# Tuning a minibinder against a terminase

The target is a terminase from Oscillospiraceae, or possibly one domain of it. The site is largely helical, with aromatic and aliphatic side chains interspersed among polar and charged ones.

Target sequence: MTINGIEFDFSTLNANDVDRMLAAQTRQQERARTEGSRYTPESDYPAWLRFQCRIFMDYLDEVLGEGASEKLGLDGSNFNACLTVSKAFAEAMAAEKASVSALIHPAEERAQVSAAQAIPAPMNREQRRAAVKAHPAVVDFRAQEAAKATRRAQLKAELEALDNA

Starting binder, 86 residues: MTYSEKLDEITEGDFTEAELSAFALNSGEEIANGTDDPDILHAILLFNQRMALINADPGSTEDDIEEASYDLFEEIVRIKKARRAQ

Backbone model:
């Protein structure tokens, strides 16, 4: 697996590698719960930053091999670097998944790859609207005001009218 | 913040139908790019790790991606509401 031009010994088709990744995520979640309770941005921001960097770097070293986080340019103090590397890591996994799909469905996947060369969003515009409206707190609000379902359609029509004005 | 407190903020009109539609037009990532809130930036890092795991699993589906995105949205809303309560 290649991340930022650096080769790592990880494959999504190697069960031991995927098991190691699941175990690493479980350990990071446990550290965040137990060790992380000592830190807030408000109480000691530099200490919080160093803690978040440390647990992410340890996660990467467990998944990708000892020294991997340092090869990726992480030094334990720069949280923006952690954010950038976390995105590159997710993109590298997505690229490997797309390569496997292309091997299974070559004609269909070629069309999808050509259309999807832009950075993929987690949800499309319609899905984002549906997810927001399905939010438990919004659903509970709507249940208390059961007569408002027809007004939502009217409000949406009013918004569209304003956009056309 | 408790579930009841979160519900009260929404029922107090923190999110109109127009605001919900505008939020749905923007990704959680786009909203977070306009912030320096460390809790929101941390939520984005965790989302990226979760997306990496989803992408490493060949059995993952669009539903797994939507759930991850929805959970990020909920966390961002929770953080923003907590900031307004200060």
């Amino acid at each position: 697996m290649t991340i930022n031009g650096i080769e790592f010994d990880f494959s999504t088709l190697n069960a031991n590698d995927v098991d190691r990744m699941l175990a690493a995520q479980t350990r990071q979640q446990e550290r965040a719960r137990t060790e992380g309770s000592r830190y807030t941005p408000e109480s000691d921001y530099p200490a919080w930053l160093r803690f978040q960097c440390r647990i992410f770097m340890d996660y990467l070293d467990e998944v990708l091999g000892e020294g991997a986080s340092e090869k990726l340019g992480l030094d334990g103090s720069n949280f923006n670097a952690c954010l950038t590397v976390s995105k590159a890591f997710a993109e590298a996994m997505a690229a490997e998944k797309a390569s496997v799909s292309a091997l299974i469905h070559p004609a269909e996947e070629r069309a999808q790859v050509s259309a999807a060369q832009a950075i993929p969003a987690p949800m499309n515009r319609e899905q984002r609207r549906a997810a927001v409206k399905a939010h438990p707190a919004v659903v509970d609000f709507r249940a208390q005001e059961a007569a408002k379902a027809t007004r939502r359609a009217q409000l949406k029509a009013e918004l569209e009218a304003l956009d056309n004005a | 913040m408790t579930y009841s407190e979160k519900l009260d903020e929404i029922t107090e009109g923190d999110f109109t139908e127009a605001e919900l539609s505008a939020f749905a037009l923007n990704s959680g990532e786009e909203i977070a790019n306009g912030t320096d809130d460390p809790d929101i930036l941390h939520a984005i890092l965790l989302f990226n790790q979760r997306m990496a795991l989803i992408n490493a699993d060949p059995g993952s589906t669009e539903d797994d991606i939507e759930e991850a995105s929805y959970d990020l949205f909920e966390e961002i809303v929770r953080i923003k509401k907590a900031r307004r309560a200060q």

All structures and outcomes here come from computer prediction, not measurement. Each trial makes swaps in the working design, the best binder so far, and they carry forward only where stated.

## Trial 1

Q: Binder Leu41 rests against target Phe79 and Leu83, Gln49 hydrogen-bonds to target Gln28 and touches Phe56 and Tyr59, and Ile65 has no stable partner. Do Leu41→Phe, Gln49→Met and Ile65→Trp together give better predicted affinity than the working design has?

A: No, far poorer. The variant cannot be placed reliably. Losing glutamine's hydrogen bond may matter, but the swaps cannot be separated.

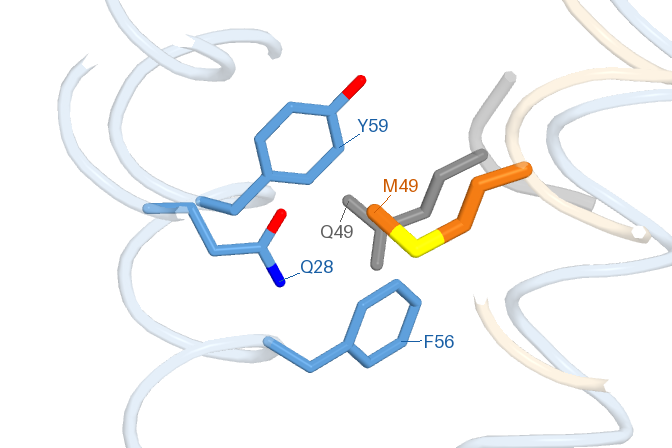
Gln49→Met overlaid on the earlier pose, with the old side chain gray, the new orange, and target Gln28, Phe56 and Tyr59 blue. Here and below, any dashes link polar atoms that lie close in one sampled model; the text counts only contacts that most of the models share.

## Trial 2

Q: Leu45, on the binder's third helix, nestles among target Phe56, Phe79, Cys82 and Leu83. Is the Leu45→Phe variant predicted to bind less well than the working design?

A: Yes, much less well, and no dependable binding geometry emerges. Phenylalanine is hydrophobic too, but its rigid ring is probably too bulky for this pocket.

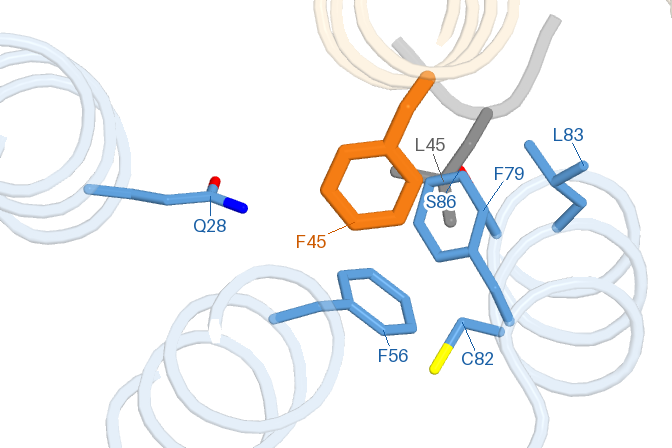
Leu45→Phe among target Phe56, Phe79, Cys82 and Leu83.

## Trial 3

Q: Say we engineer Leu45→Ser into the binder, facing that same pocket. Gain, loss, or no real change in predicted binding?

A: A large loss, with the binder's placement uncertain. Small, polar serine likely leaves the pocket unfilled. Together, the two swaps suggest that both size and hydrophobicity matter.

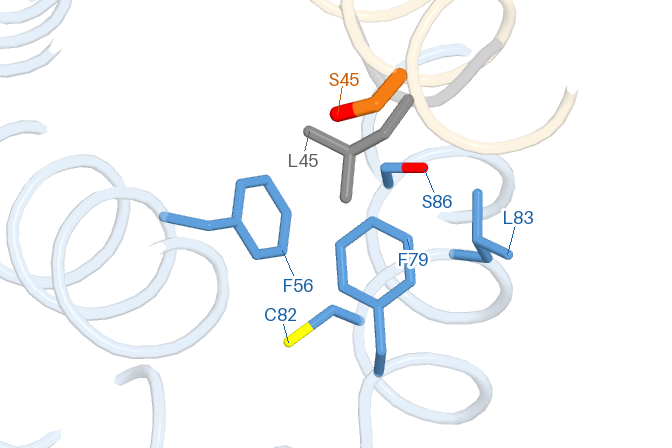
Leu45→Ser overlaid on the earlier pose, near target Phe56, Phe79 and Leu83.

## Trial 4

Q: Ala56, at the end of the binder's third helix, touches target Met21. What is the expected affinity change for Ala56→Gln?

A: A large decrease. No trustworthy complex results, perhaps because the helix lies too close to the target to admit a longer, polar side chain.

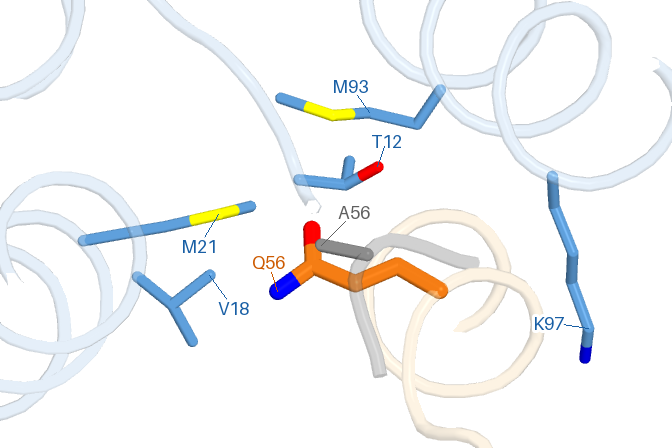
Ala56→Gln overlaid on the earlier pose, near target Val18, Met21 and Met93.

## Trial 5

Q: Binder Ala24 touches target Arg128 and Val132, while binder Asn48 and Gln49 hydrogen-bond to target Ser86 and Gln28, respectively. Is the binder predicted to be worse after Ala24→Glu, Asn48→Thr and Gln49→Val?

A: Yes, it is predicted to bind worse, and its position is unclear. Replacing two amides with beta-branched residues could cost hydrogen bonds and strain the helix, though no single swap can be blamed.

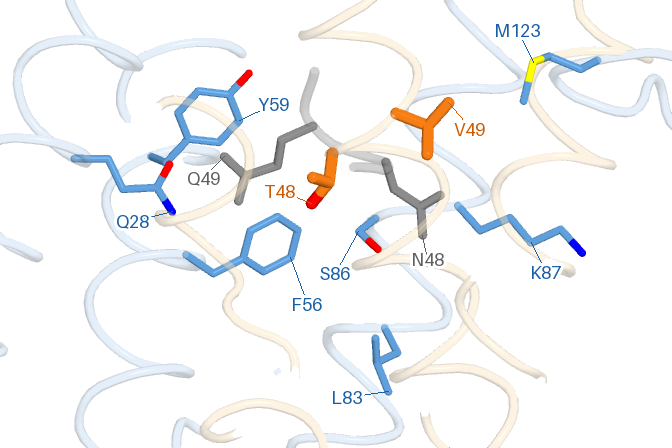
Asn48→Thr and Gln49→Val overlaid on the earlier pose, near target Gln28, Tyr59 and Ser86.

## Trial 6

Q: Asp39, early in the binder's third helix, sits near the likewise negative target Glu42. Assume Asp39→Tyr is introduced. Is binding predicted to drop?

A: No, it is predicted to rise. The binder shifts, and tyrosine lies against target Pro41 and Glu42, hydrogen-bonding to the latter. Trading repulsion for contact probably helps. Tyr39 joins the working design.

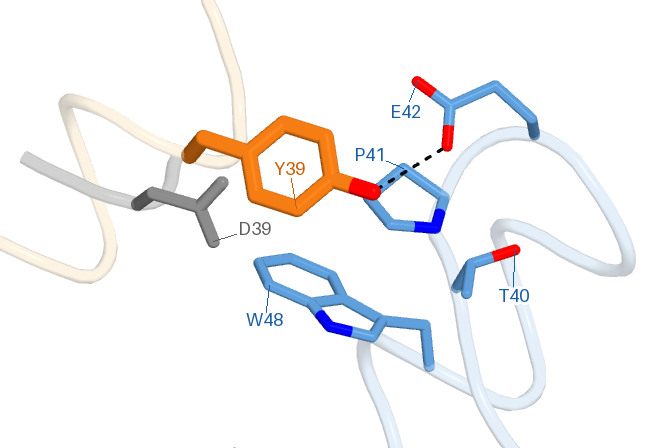
Asp39→Tyr beside target Pro41, Glu42 and Trp48.

## Trial 7

Q: Binder Leu45 fills the hydrophobic pocket, Asn48 bonds to target Ser86, and Leu53 touches target Met21 and Leu22. Do Leu45→Phe, Asn48→Gln and Leu53→Gln improve predicted affinity?

A: No, it is far poorer, with no reliable fit. Leu45→Phe is damaging alone in trial 2 and could suffice here, so little follows about its companions.

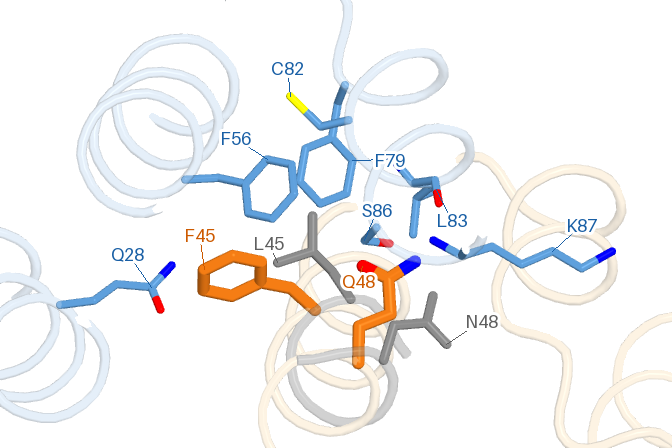
Leu45→Phe and Asn48→Gln overlaid on the earlier pose, near target Phe56, Phe79 and Ser86.

## Trial 8

Q: Binder Asn48 touches target Lys87 as well as bonding to Ser86. With Asn48→Gln alone, is the variant expected to bind less well?

A: Yes, much less well, and its contacts cannot be assigned. Glutamine keeps the amide, but its extra carbon may carry that group past its partner.

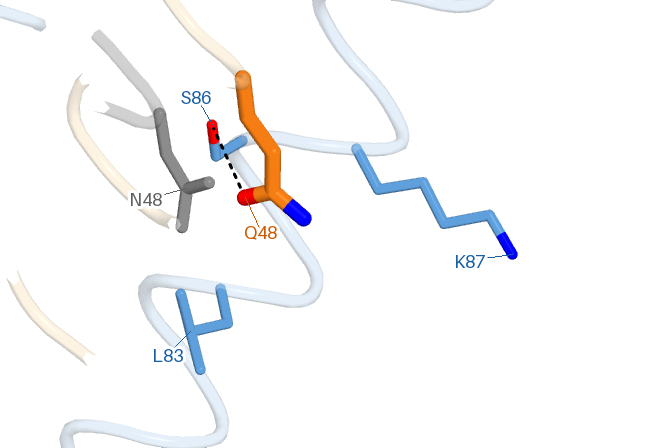
Asn48→Gln beside target Leu83, Ser86 and Lys87.

## Trial 9

Q: Say we make Gln49→Phe, replacing the binder residue that bonds to target Gln28 beside Phe56 and Tyr59. Gain, loss, or no real change in modelled binding?

A: A large loss, leaving no convincing complex. Aromatic neighbours do not guarantee room for another ring, and phenylalanine cannot supply the hydrogen bond. Either could explain the result.

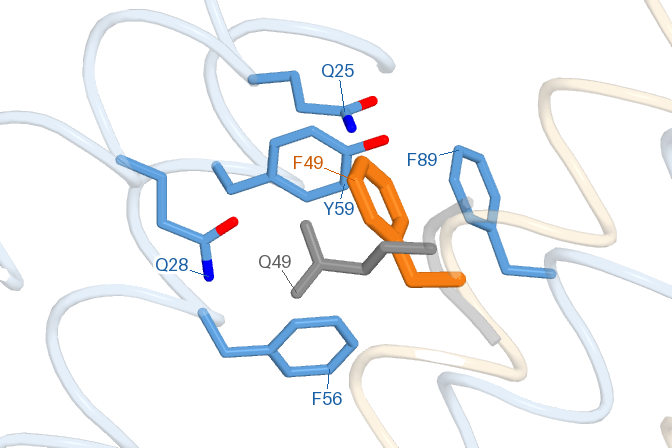
Gln49→Phe overlaid on the earlier pose, near target Gln28, Phe56 and Tyr59.

## Trial 10

Q: Binder Ser27 and Asp63 graze target Lys87 and Arg129, respectively, and Ala56 meets target Met21. What affinity change is expected from Ser27→Thr, Ala56→Asn and Asp63→Glu?

A: A large decrease, with the geometry unresolved. Crowding at binder position 56 would agree with trial 4, although the other swaps may contribute.

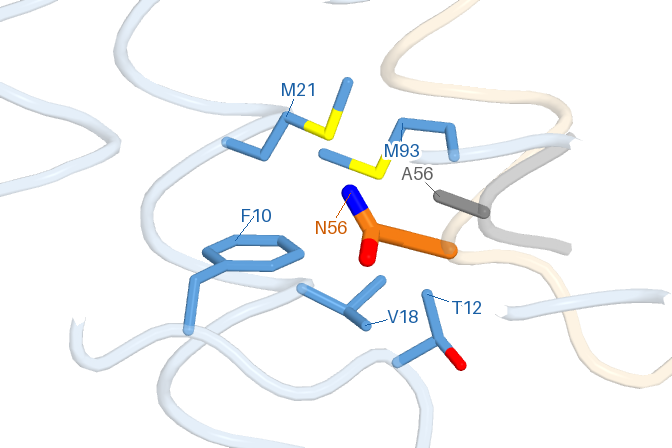
Ala56→Asn overlaid on the earlier pose, near target Val18, Met21 and Met93.

## Trial 11

Q: Binder Leu53 lies against target Met21 and Leu22. On the binder's fourth helix, Tyr70 brushes target Lys148 and Lys80 has no lasting contact. Is predicted binding worse after Leu53→Gln, Tyr70→Leu and Lys80→Glu?

A: No, it is far better, and all three swaps enter the working design. Gln53 keeps leucine's contacts and adds a hydrogen bond to target Gln25. Leu70 meets target Arg151 and Leu155, and Glu80 reaches target Leu162.

The binder repositions, losing Arg83's salt bridge to target Glu42, while its Thr2 bonds to target Asp163 and its Tyr3 touches target Leu159. Broader contact with the target's C-terminal helix plausibly contributes, but no swap earns individual credit.

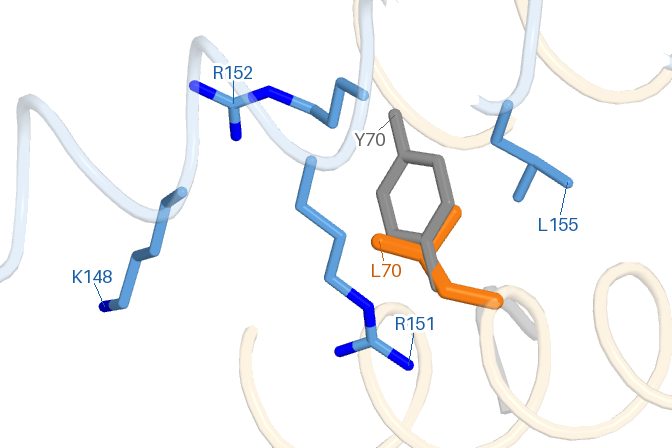
Tyr70→Leu beside target Lys148, Arg151, Arg152 and Leu155.

## Trial 12

Q: Pro58, in a binder loop, just skims target Lys97. Assume Pro58→Trp is introduced. Is binding predicted to drop?

A: No, it is predicted to stay about level. Tryptophan reaches target Val100, while binder Tyr3 loses its packing against target Asp163. These changes may offset each other, and the swap is not kept.

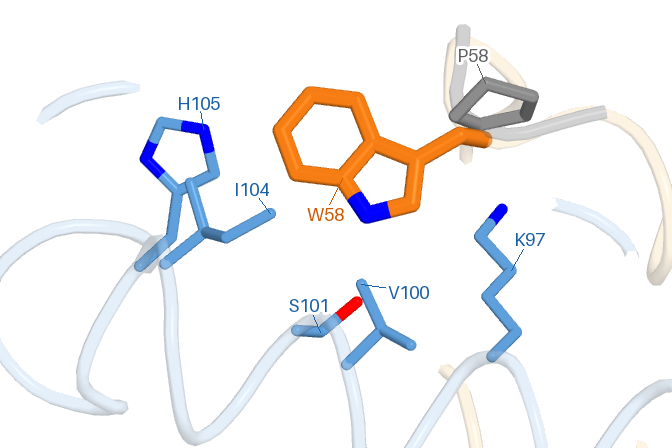
Pro58→Trp near target Lys97, Val100 and Ile104.

## Trial 13

Q: Glu74, on the binder's fourth helix, forms a salt bridge with target Arg151 and touches Leu155. Does Glu74→Lys give better computed affinity?

A: No, far poorer. Lysine finds no consistent partner, and the binder moves. Its Ala52 gains contact with target Met93, but its Thr2 and Tyr3 part from target Asp163 and Leu159, respectively. Reversing the charge likely turns attraction into repulsion.

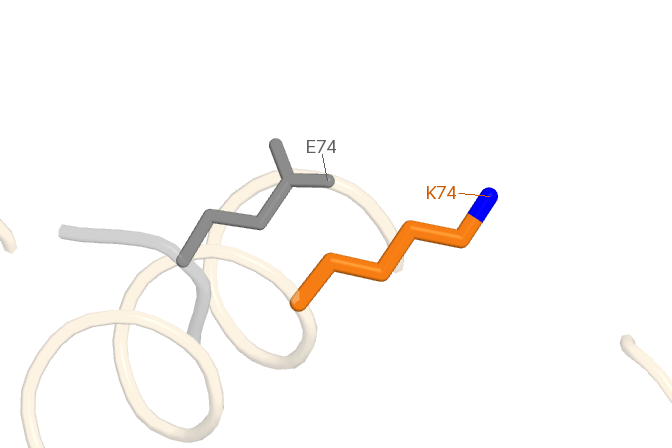
Glu74→Lys with the old binder overlaid on the new pose and no target residue near enough to draw.

## Trial 14

Q: Ser4, on the binder's first helix, touches target Glu160 and hydrogen-bonds to target Asp163 through both backbone and side chain. Is the Ser4→Arg variant predicted to bind less well?

A: Yes, much less well. Despite the nearby acids, arginine holds no stable contact. The binder shifts, and its Thr2 and Tyr3 lose hydrogen bonds to target Asp163. This close-range network seems to need a compact residue more than a positive charge.

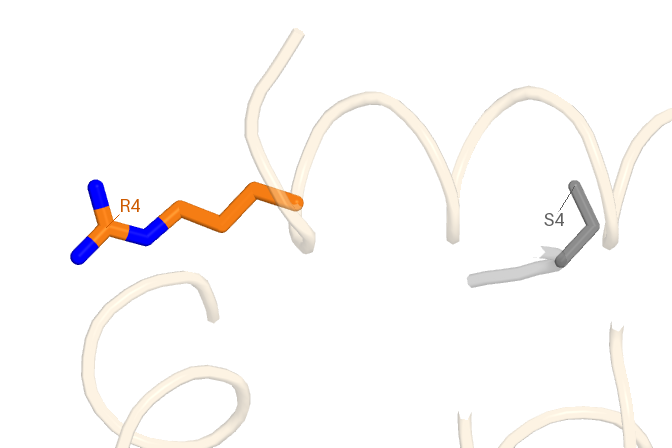
Ser4→Arg with the old binder overlaid on the new pose and no target residue within drawing range.

## Trial 15

Q: Binder Tyr39 bonds to target Glu42, Asn55 bonds to the backbone of target Ala90 and touches Met93 and Ala94, and Pro58 skims target Lys97. Say we engineer Tyr39→Phe, Asn55→Ser and Pro58→Val. Gain, loss, or no real change in predicted binding?

A: A large loss, with no dependable placement. Removing tyrosine's hydroxyl and shortening asparagine may break both hydrogen bonds, but the individual effects are unknown.

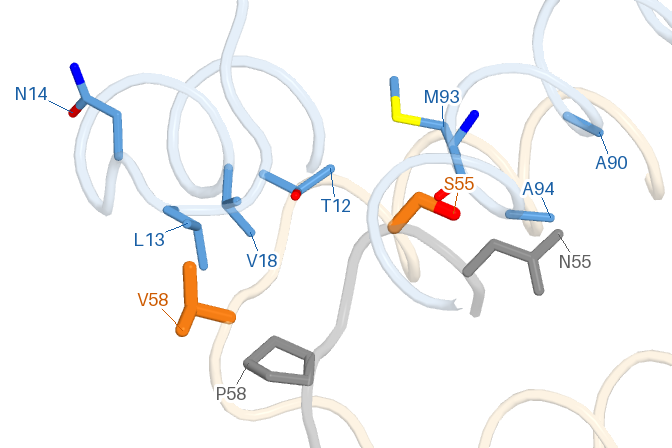
Asn55→Ser and Pro58→Val overlaid on the earlier pose, near target Ala90, Met93 and Ala94.

## What this target wants

The best design comes from trial 11 and carries Asp39→Tyr, Leu53→Gln, Tyr70→Leu and Lys80→Glu. Its predicted binding is far better than the starting binder's, and its interface is modelled with confidence.

Final sequence: MTYSEKLDEITEGDFTEAELSAFALNSGEEIANGTDDPYILHAILLFNQRMAQINADPGSTEDDIEEASLDLFEEIVRIEKARRAQ

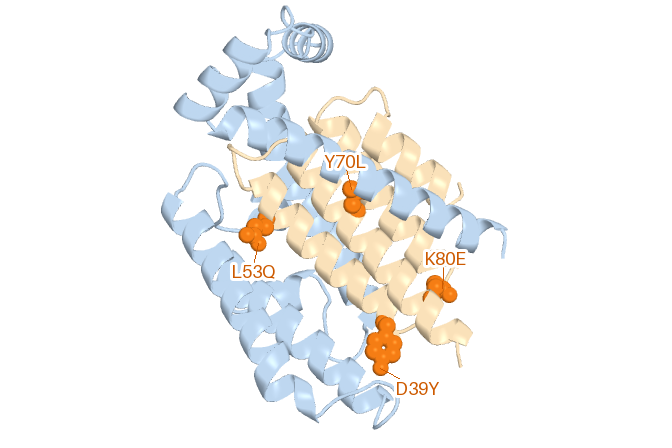
The final complex, with the target pale blue, the binder pale orange, and side chains changed from the start as orange spheres.

The predictions favor a closely fitted third helix on the binder: leucine at 45 in the hydrophobic pocket, asparagine at 48 and glutamine at 49 for target Ser86 and Gln28, and small alanine at 56. At binder position 39, they prefer tyrosine to an acid facing target Glu42. Binder Gln53 and Asn55 supply further hydrogen bonds, though neither is tested alone.

Along the target's C-terminal helix, they favor a compact hydrogen-bonding serine at binder position 4 and an acid at 74, with Leu70 and Glu80 supported only as part of a group. They argue against a ring or a small polar residue at 45, a longer side chain at 48 or 56, phenylalanine at 49, and long positive side chains at 4 or 74.